Client: How does a small binder grip a surface that mixes oily and aromatic side chains with charged and polar groups? Mine is a helical minibinder against an SRPBCC domain-containing protein from Aestuariicella hydrocarbonica.

Target: MSTAGISCRFERAARTWASAALIHHSTFITRLNMAKDIVTSISVDIDAPASLVWQVLTDLERYGDWNPYTVRVESSMQLHEKVDLYLPKPDGSGELMMQREYLLCWEPQKRLSWGMKWLHPWLLGARRDQYLETLPDGKTRYYTTDRFSGLFTKAVMKNHGAWIKQGFDDVARQLKARAEALV

Starting binder: MFFIFQLDDEEMFAALLKRLLEFRKEAKKSGKPPSKEDKEKIKIAMKLAIEVQKRMKKKKKKKK

Co-folded model of the target and the binder:
């Protein structure tokens, strides 16, 4: 039994009750405005079991074969250890940017998460969650989010939110294509 | 990623200044000195705002 999976559930449970009332009010307002602190990908239904989708997500050596947003990942994938992410620059040059993050959740076939805090935690934090759900018909639903916190959240969303959204939608589409090709 | 989230210096400075002014207003309203945690946040925000301002001044000089 993984202690990482237990940690993920406790953290989420504490946040869920606080969000319920806010969701009711802000759902109406959000239909007129963009979300303020979170980027959410499209949701895809993948015609493959969650075990296979999980294998694709965790086969770090093959990321460059399918993932257009994060082309290389270097990590031991141990909870709270570094996860070094390599991303092409948005200018189209092909030059890579490197971002050091830390593994925050390892819940096999359900959730993979990493995140970072820039300078001081109250200035900016980011949490990337990748979600898998096994559907009644045996397909796997995938979507991914990036949630920001701290003083600079609004600036990050304004300056980079659209680029992150495009990247996450591309990841969802390419993960679907890759996993289905391996069935 | 620090590089993929690089923020515009003018926006960083505006956000830092706004937060510093809020700390000042909160202290005036309460009539009490800031908490130890808030004192540390004020120190960090001031230091970063000065550094960002220096970068903004250098950019203006290079444009001339």
């Amino acid at each position: 039994m993984s202690t990482a999976g237990i940690s993920c559930r406790f953290e989420r449970a504490a946040r869920t009750w606080a969000s319920a009332a806010l969701i009711h009010h802000s759902t109406f307002i959000t239909r007129l405005n963009m979300a303020k602190d979170i980027v959410t990908s499209i949701s895809v239904d993948i015609d493959a079991p969650a075990s296979l989708v999980w294998q694709v997500l965790t086969d770090l050596e093959r990321y460059g074969d399918w993932n257009p947003y994060t082309v290389r990942v270097e990590s031991s994938m141990q909870l709270h250890e570094k996860v070094d992410l390599y991303l092409p620059k948005p200018d189209g040059s092909g030059e890579l940017m490197m971002q050091r993050e830390y593994l925050l959740c390892w819940e096999p076939q359900k959730r993979l998460s990493w995140g970072m805090k820039w300078l001081h935690p109250w200035l900016l934090g980011a949490r990337r969650d990748q979600y898998l759900e096994t559907l009644p018909d045996g397909k796997t639903r995938y979507y991914t989010t990036d949630r920001f916190s701290g003083l600079f959240t609004k600036a990050v969303m304004k300056n980079h939110g659209a680029w992150i959204k495009q990247g996450f939608d591309d990841v969802a589409r390419q993960l679907k294509a890759r996993a289905e090709a391996l069935v | 990623m620090f590089f993929i989230f690089q923020l515009d210096d003018e926006e960083m400075f505006a956000a830092l200044l706004k937060r510093l002014l809020e700390f000042r207003k909160e202290a005036k309203k309460s009539g009490k000195p800031p908490s130890k945690e808030d004192k540390e946040k004020i120190k960090i925000a001031m230091k970063l705002a000065i550094e960002v301002q220096k970068r903004m001044k250098k950019k203006k000089k290079k444009k001339k």

Consultant: It has to cover nonpolar surface without stranding polar groups away from water. None of these binders has been made or tested, so all structures and binding effects are predictions. In the starting model, the binder's first helix meets target Met97, Trp118 and His160, the following loop and second helix cover Phe152, and the third helix reaches Trp122.

Client: Is the effect of Leu7Ala/Leu16Tyr/Ile44Gln/Ala45Gly on affinity positive, negative, or null?

Consultant: Strongly negative, by prediction. In the starting binder, Leu7 and Leu16 lie against target Phe152, Ile44 against His120 and Trp122, and Ala45 grazes Trp122. The variant has no reliable placement. Lost nonpolar packing and a helix-loosening glycine are plausible causes, but no single mutation can be blamed.

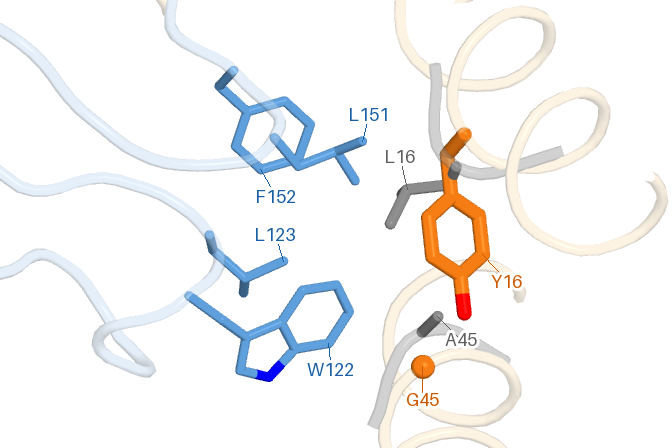
Leu16Tyr/Ala45Gly overlaid on the earlier pose near target Trp122, Leu151 and Phe152, with old side chains gray, new ones orange and target residues blue. The close-ups each come from a single predicted structure, whose polar contacts are dashed; the text follows the consensus of the predictions, so the two can differ.

Client: In which direction does Phe2Tyr/Phe5Leu/Glu11Leu/Leu16Asn push binding?

Consultant: Steeply downward in the prediction. Binder Phe2 originally touches target Trp118, Phe5 meets His160 and Ile164, and Glu11 pairs with Lys158. Leucine cannot keep that salt bridge, and asparagine at 16 probably suits target Leu151 and Phe152 poorly, though the new arrangement is too uncertain to check.

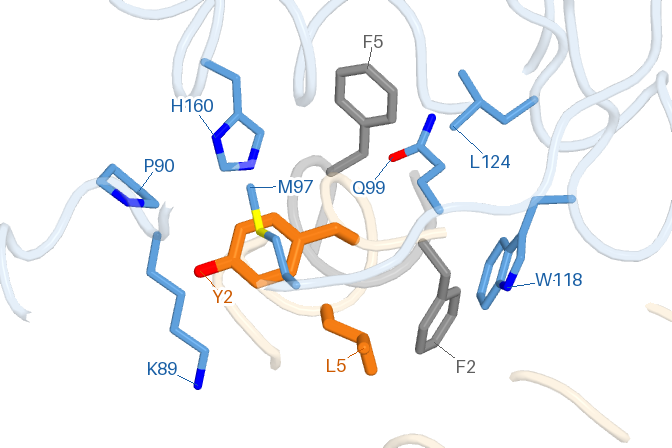
Phe2Tyr/Phe5Leu with target Met97, Gln99, Trp118 and His160.

Client: Could Phe2Met/Ile4Val/Ala15Ser/Leu16Trp boost the binder's hold?

Consultant: No, it is expected to weaken binding greatly. Binder Phe2 and Ile4 start against target Trp118 and Met97, while Ala15 and Leu16 share Phe152. A hydroxyl and a bulky indole may fit badly around that ring, but the model settles on no convincing complex.

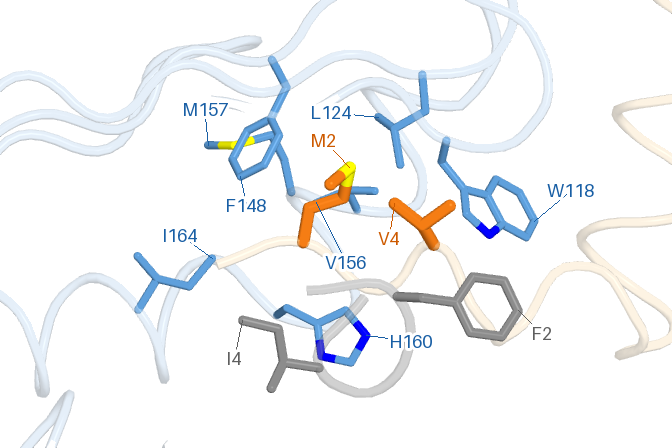
Phe2Met/Ile4Val overlaid on the earlier pose, with target Trp118, Leu124, Phe148 and His160.

Client: Would Met1Val/Leu7Ile/Ala15Tyr/Ile44Ser make the binder better?

Consultant: Probably not; its predicted binding looks far worse. Binder Met1 has only glancing contacts to lose, whereas Leu7 and Ala15 adjoin target Phe152 and Ile44 covers Trp122. Tyrosine may crowd alanine's space, and serine may leave the tryptophan exposed. With no dependable pose, both remain guesses.

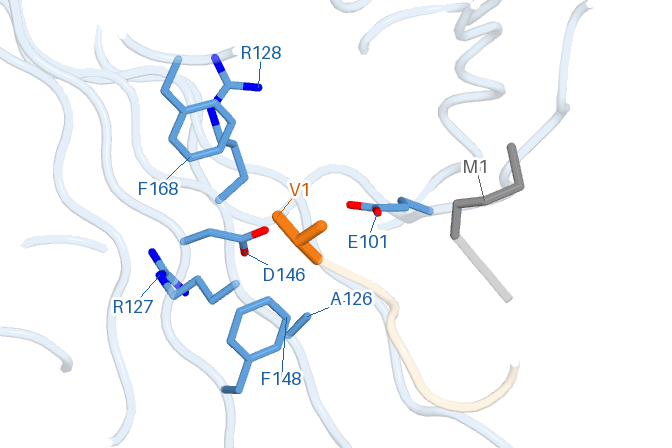
Met1Val overlaid on the earlier pose, near target Glu101, Asp146 and Phe148.

Client: Is the effect of Met1Asn/Phe3Tyr/Phe5Asp/Leu7Ile positive, negative, or null?

Consultant: Positive, as modelled, so this variant becomes the current lead. The binder shifts. Where its Phe3 only brushes target Met97 and Gln99, Tyr3 nestles among Met116, Leu124, Ala126, Phe148 and Val156 and hydrogen-bonds to Asp146. Tyrosine seems suited to an oily pocket containing an acid.

Binder Asn1 now meets target Trp118, Ile4 reaches Leu124 and Phe152, and Ile7 keeps Phe152 and Ala155. Binder Asp5 gives up the old phenylalanine's contacts, and Glu11 now rests on target Ala155 instead of pairing with Lys158. The mutations arrive together, so none earns sole credit.

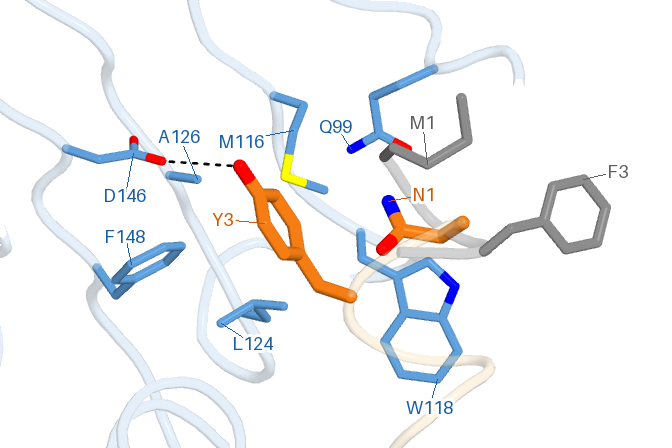
Met1Asn/Phe3Tyr with the old binder overlaid on the new pose, beside target Met116, Trp118, Asp146 and Phe148.

Client: Which way does Gln6Trp/Ile7Asn/Glu11Phe/Ile44Asn push binding from there?

Consultant: Sharply downward, the prediction says. In the current lead, Gln6 lies on target His160, Glu11 on Ala155, Ile7 on Phe152 and Ile44 on Trp122. The variant cannot be placed with confidence. Asparagines probably replace the oily isoleucines poorly, although the added rings could also interfere.

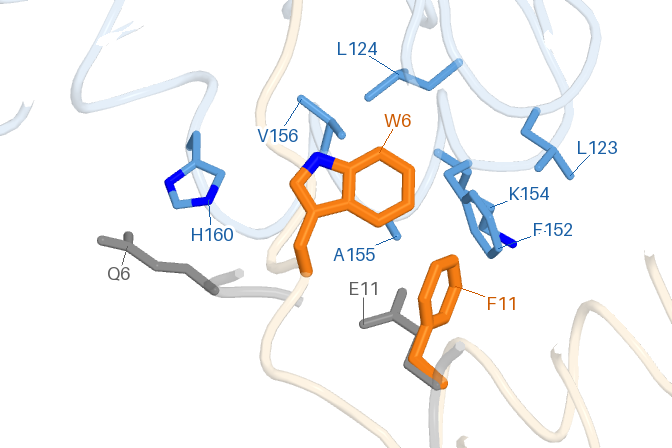
Gln6Trp/Glu11Phe overlaid on the earlier pose, near target Phe152, Ala155 and His160.

Client: Could Phe2Leu/Ile4Tyr/Gln6Phe/Lys41Met boost affinity?

Consultant: No, it likely reduces binding, going by the model. Binder Leu2, Phe6 and Met41 keep their predecessors' partners, and Phe6 adds a backbone hydrogen bond to target Asn159. However, binder Tyr4 loses target Leu124 and Phe152, while binder Asn1 and Leu48 leave target Trp118. That combined loss of packing may outweigh the gains.

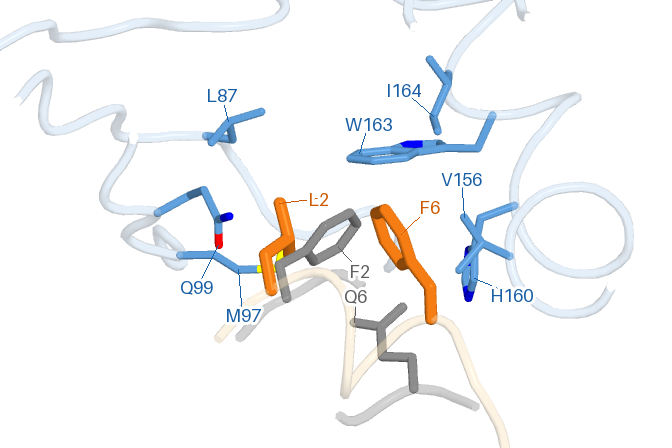
Phe2Leu/Gln6Phe with target Met97, Gln99, His160 and Trp163.

Client: Would Lys41Arg make the binder better?

Consultant: Probably not; predicted binding looks about unchanged. Either long, positive side chain lies against target Trp122, so they seem interchangeable beside this ring. Nearby, binder Ile44 trades target Trp122 for Leu123. The current lead keeps lysine.

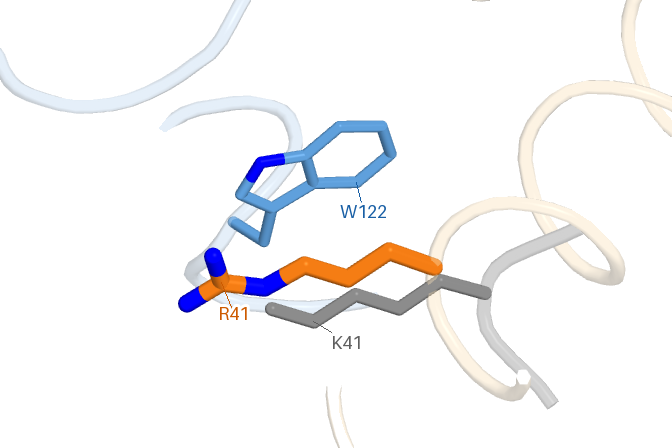
Lys41Arg beside target Trp122.

Client: Is Glu11Lys positive, negative, or null for affinity?

Consultant: Negative, according to the prediction. The binder's glutamate touches target Ala155, whereas lysine brings a positive charge close to target Lys158. Repulsion is the likely cost, perhaps compounded by binder Ile4 and Ala15 slipping off target Phe152.

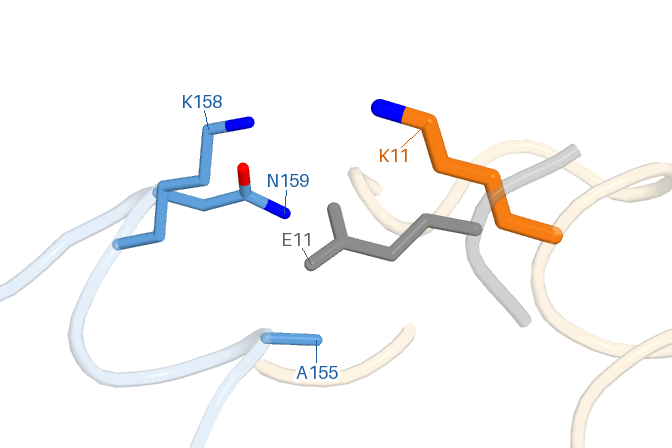
Glu11Lys with target Ala155, Lys158 and Asn159.

Client: In which direction does Glu11Val push binding?

Consultant: Nowhere much; computed binding stays put, as does the current lead. Valine loses the touch on target Ala155 and finds no lasting partner, while binder Tyr3 and Gln6 gain backbone hydrogen bonds. This suggests that glutamate contributes little in this pose, and that lysine's penalty comes from adding a positive charge more than from removing the acid.

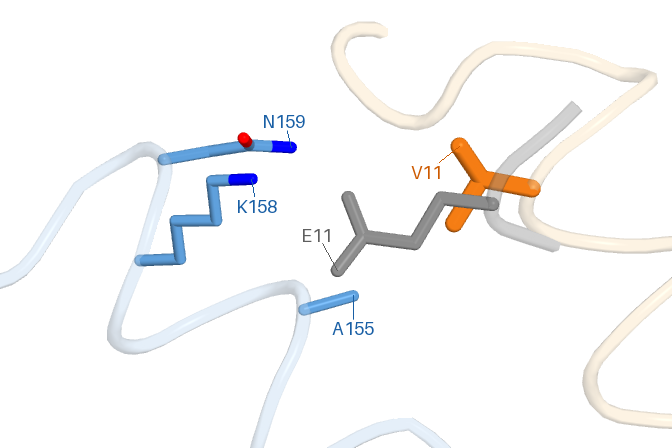
Glu11Val with target Ala155, Lys158 and Asn159.

Client: Could Arg19Gln strengthen the binder's grip?

Consultant: No, binding is expected to stay level, and arginine is retained. Both side chains lean on target Leu151. That contact probably uses their carbon stems and has no need of a charged tip.

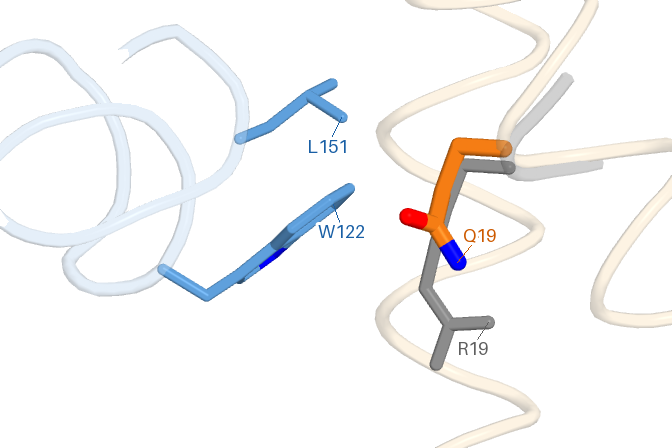
Arg19Gln near target Trp122 and Leu151.

Client: Would Tyr3Phe/Ile4Val/Glu11Asp/Lys41Arg improve the binder?

Consultant: Probably not; it looks about the same in the prediction and is not carried forward. Binder Phe3 stays in the pocket but cannot hydrogen-bond to target Asp146, Val4 keeps Trp118 but loses Leu124 and Phe152, and Arg41 remains on Trp122. Meanwhile, binder Asp11 gains a salt bridge to target Lys158 and a hydrogen bond to Asn159. Gains and losses may cancel.

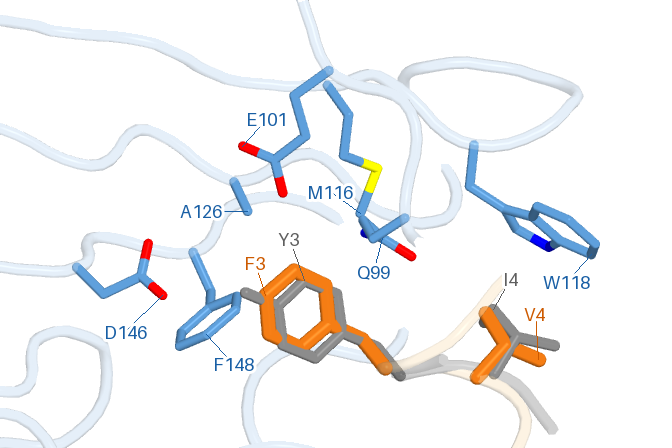
Tyr3Phe/Ile4Val with target Met116, Trp118, Asp146 and Phe148.

Client: Is the effect of Glu11Asp alone positive, negative, or null?

Consultant: Positive for predicted affinity, making this variant the current lead. In place of glutamate's contact with target Ala155, aspartate pairs with Lys158 and hydrogen-bonds to Asn159. Binder Asp8 also bonds to that asparagine, and Ile7 reaches target Val156. The charge is the same, so the shorter side chain apparently positions it better. By inference, the accompanying mutations in the previous variant together mask this benefit.

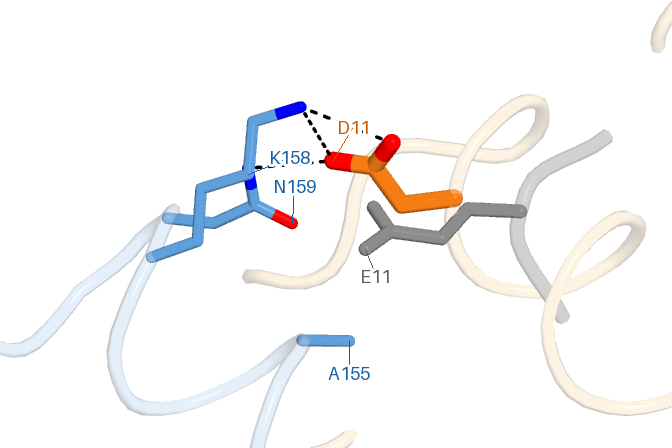
Glu11Asp with target Ala155, Lys158 and Asn159.

Client: Which way does Ile4Glu move binding?

Consultant: Hardly anywhere, as modelled, so isoleucine stays. Glutamate keeps target Trp118 but loses Leu124 and Phe152, and binder Ile7 leaves target Ala155. Perhaps its stem covers the tryptophan while its charge stays in water. Losing those contacts at binder position 4 is therefore unlikely, by itself, to explain the results of the variants containing Ile4Tyr or Ile4Val.

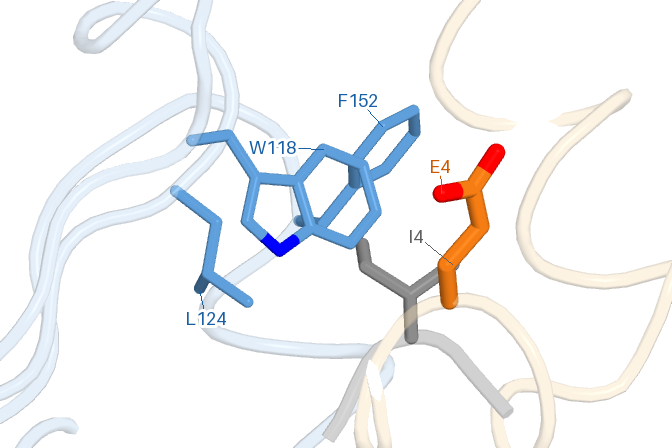
Ile4Glu with target Trp118, Leu124 and Phe152.

Client: Could Ala45Pro boost affinity?

Consultant: No, it is predicted to reduce binding severely. Alanine only skims target Trp122, whereas proline sits against it, and binder Ala15 gains target Leu151, so the contacts do not explain the drop. Proline lacks the backbone hydrogen that a helix needs and may destabilize the binder's third helix.

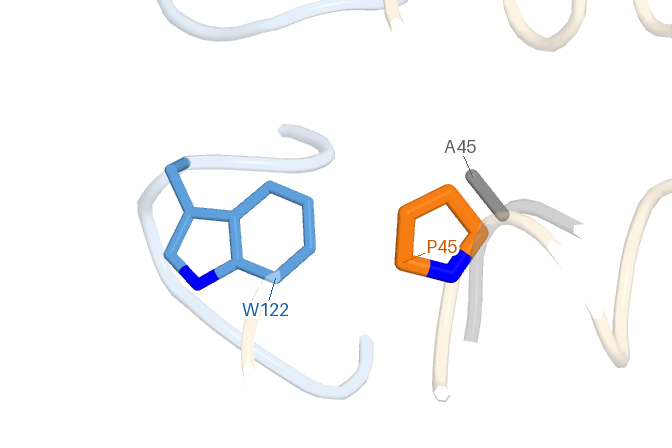
Ala45Pro beside target Trp122.

Client: Which design comes out best overall?

Consultant: The one carrying Met1Asn/Phe3Tyr/Phe5Asp/Leu7Ile/Glu11Asp. Its predicted binding is far better than the starting binder's, and its interface is modelled with confidence.

Final binder: NFYIDQIDDEDMFAALLKRLLEFRKEAKKSGKPPSKEDKEKIKIAMKLAIEVQKRMKKKKKKKK

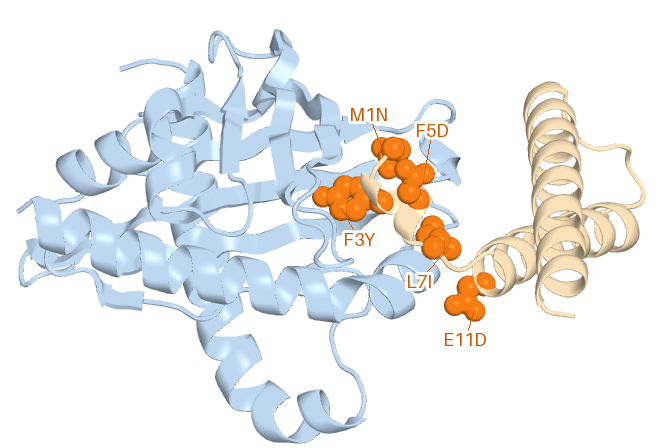
The whole final complex, with the target pale blue, the binder pale orange and side chains that differ from the start as orange spheres.

Client: So what does this target want from a binder?

Consultant: The predictions favor nonpolar packing supported by well-placed polar groups. At binder position 3, they favor an aromatic ring in the pocket around target Met116 and Phe148, probably tyrosine for its bond to Asp146. At binder position 11, they favor a short acid facing target Lys158 and Asn159, the only gain traced to a single mutation.

The favored design also sets binder Phe2 against target Met97 and Trp163, surrounds target Phe152 with nonpolar Ile7, Met12, Ala15 and Leu16, and covers target Trp122 with Lys41 and Ile44. There is some freedom at binder positions 4, 19 and 41, which tolerate glutamate, glutamine and arginine respectively. The predictions argue against a positive charge at 11 and proline at 45. Less certainly, since the evidence comes from combined mutations, they also disfavor polar or much bulkier replacements at 7, 15 and 16, and polar ones at 44.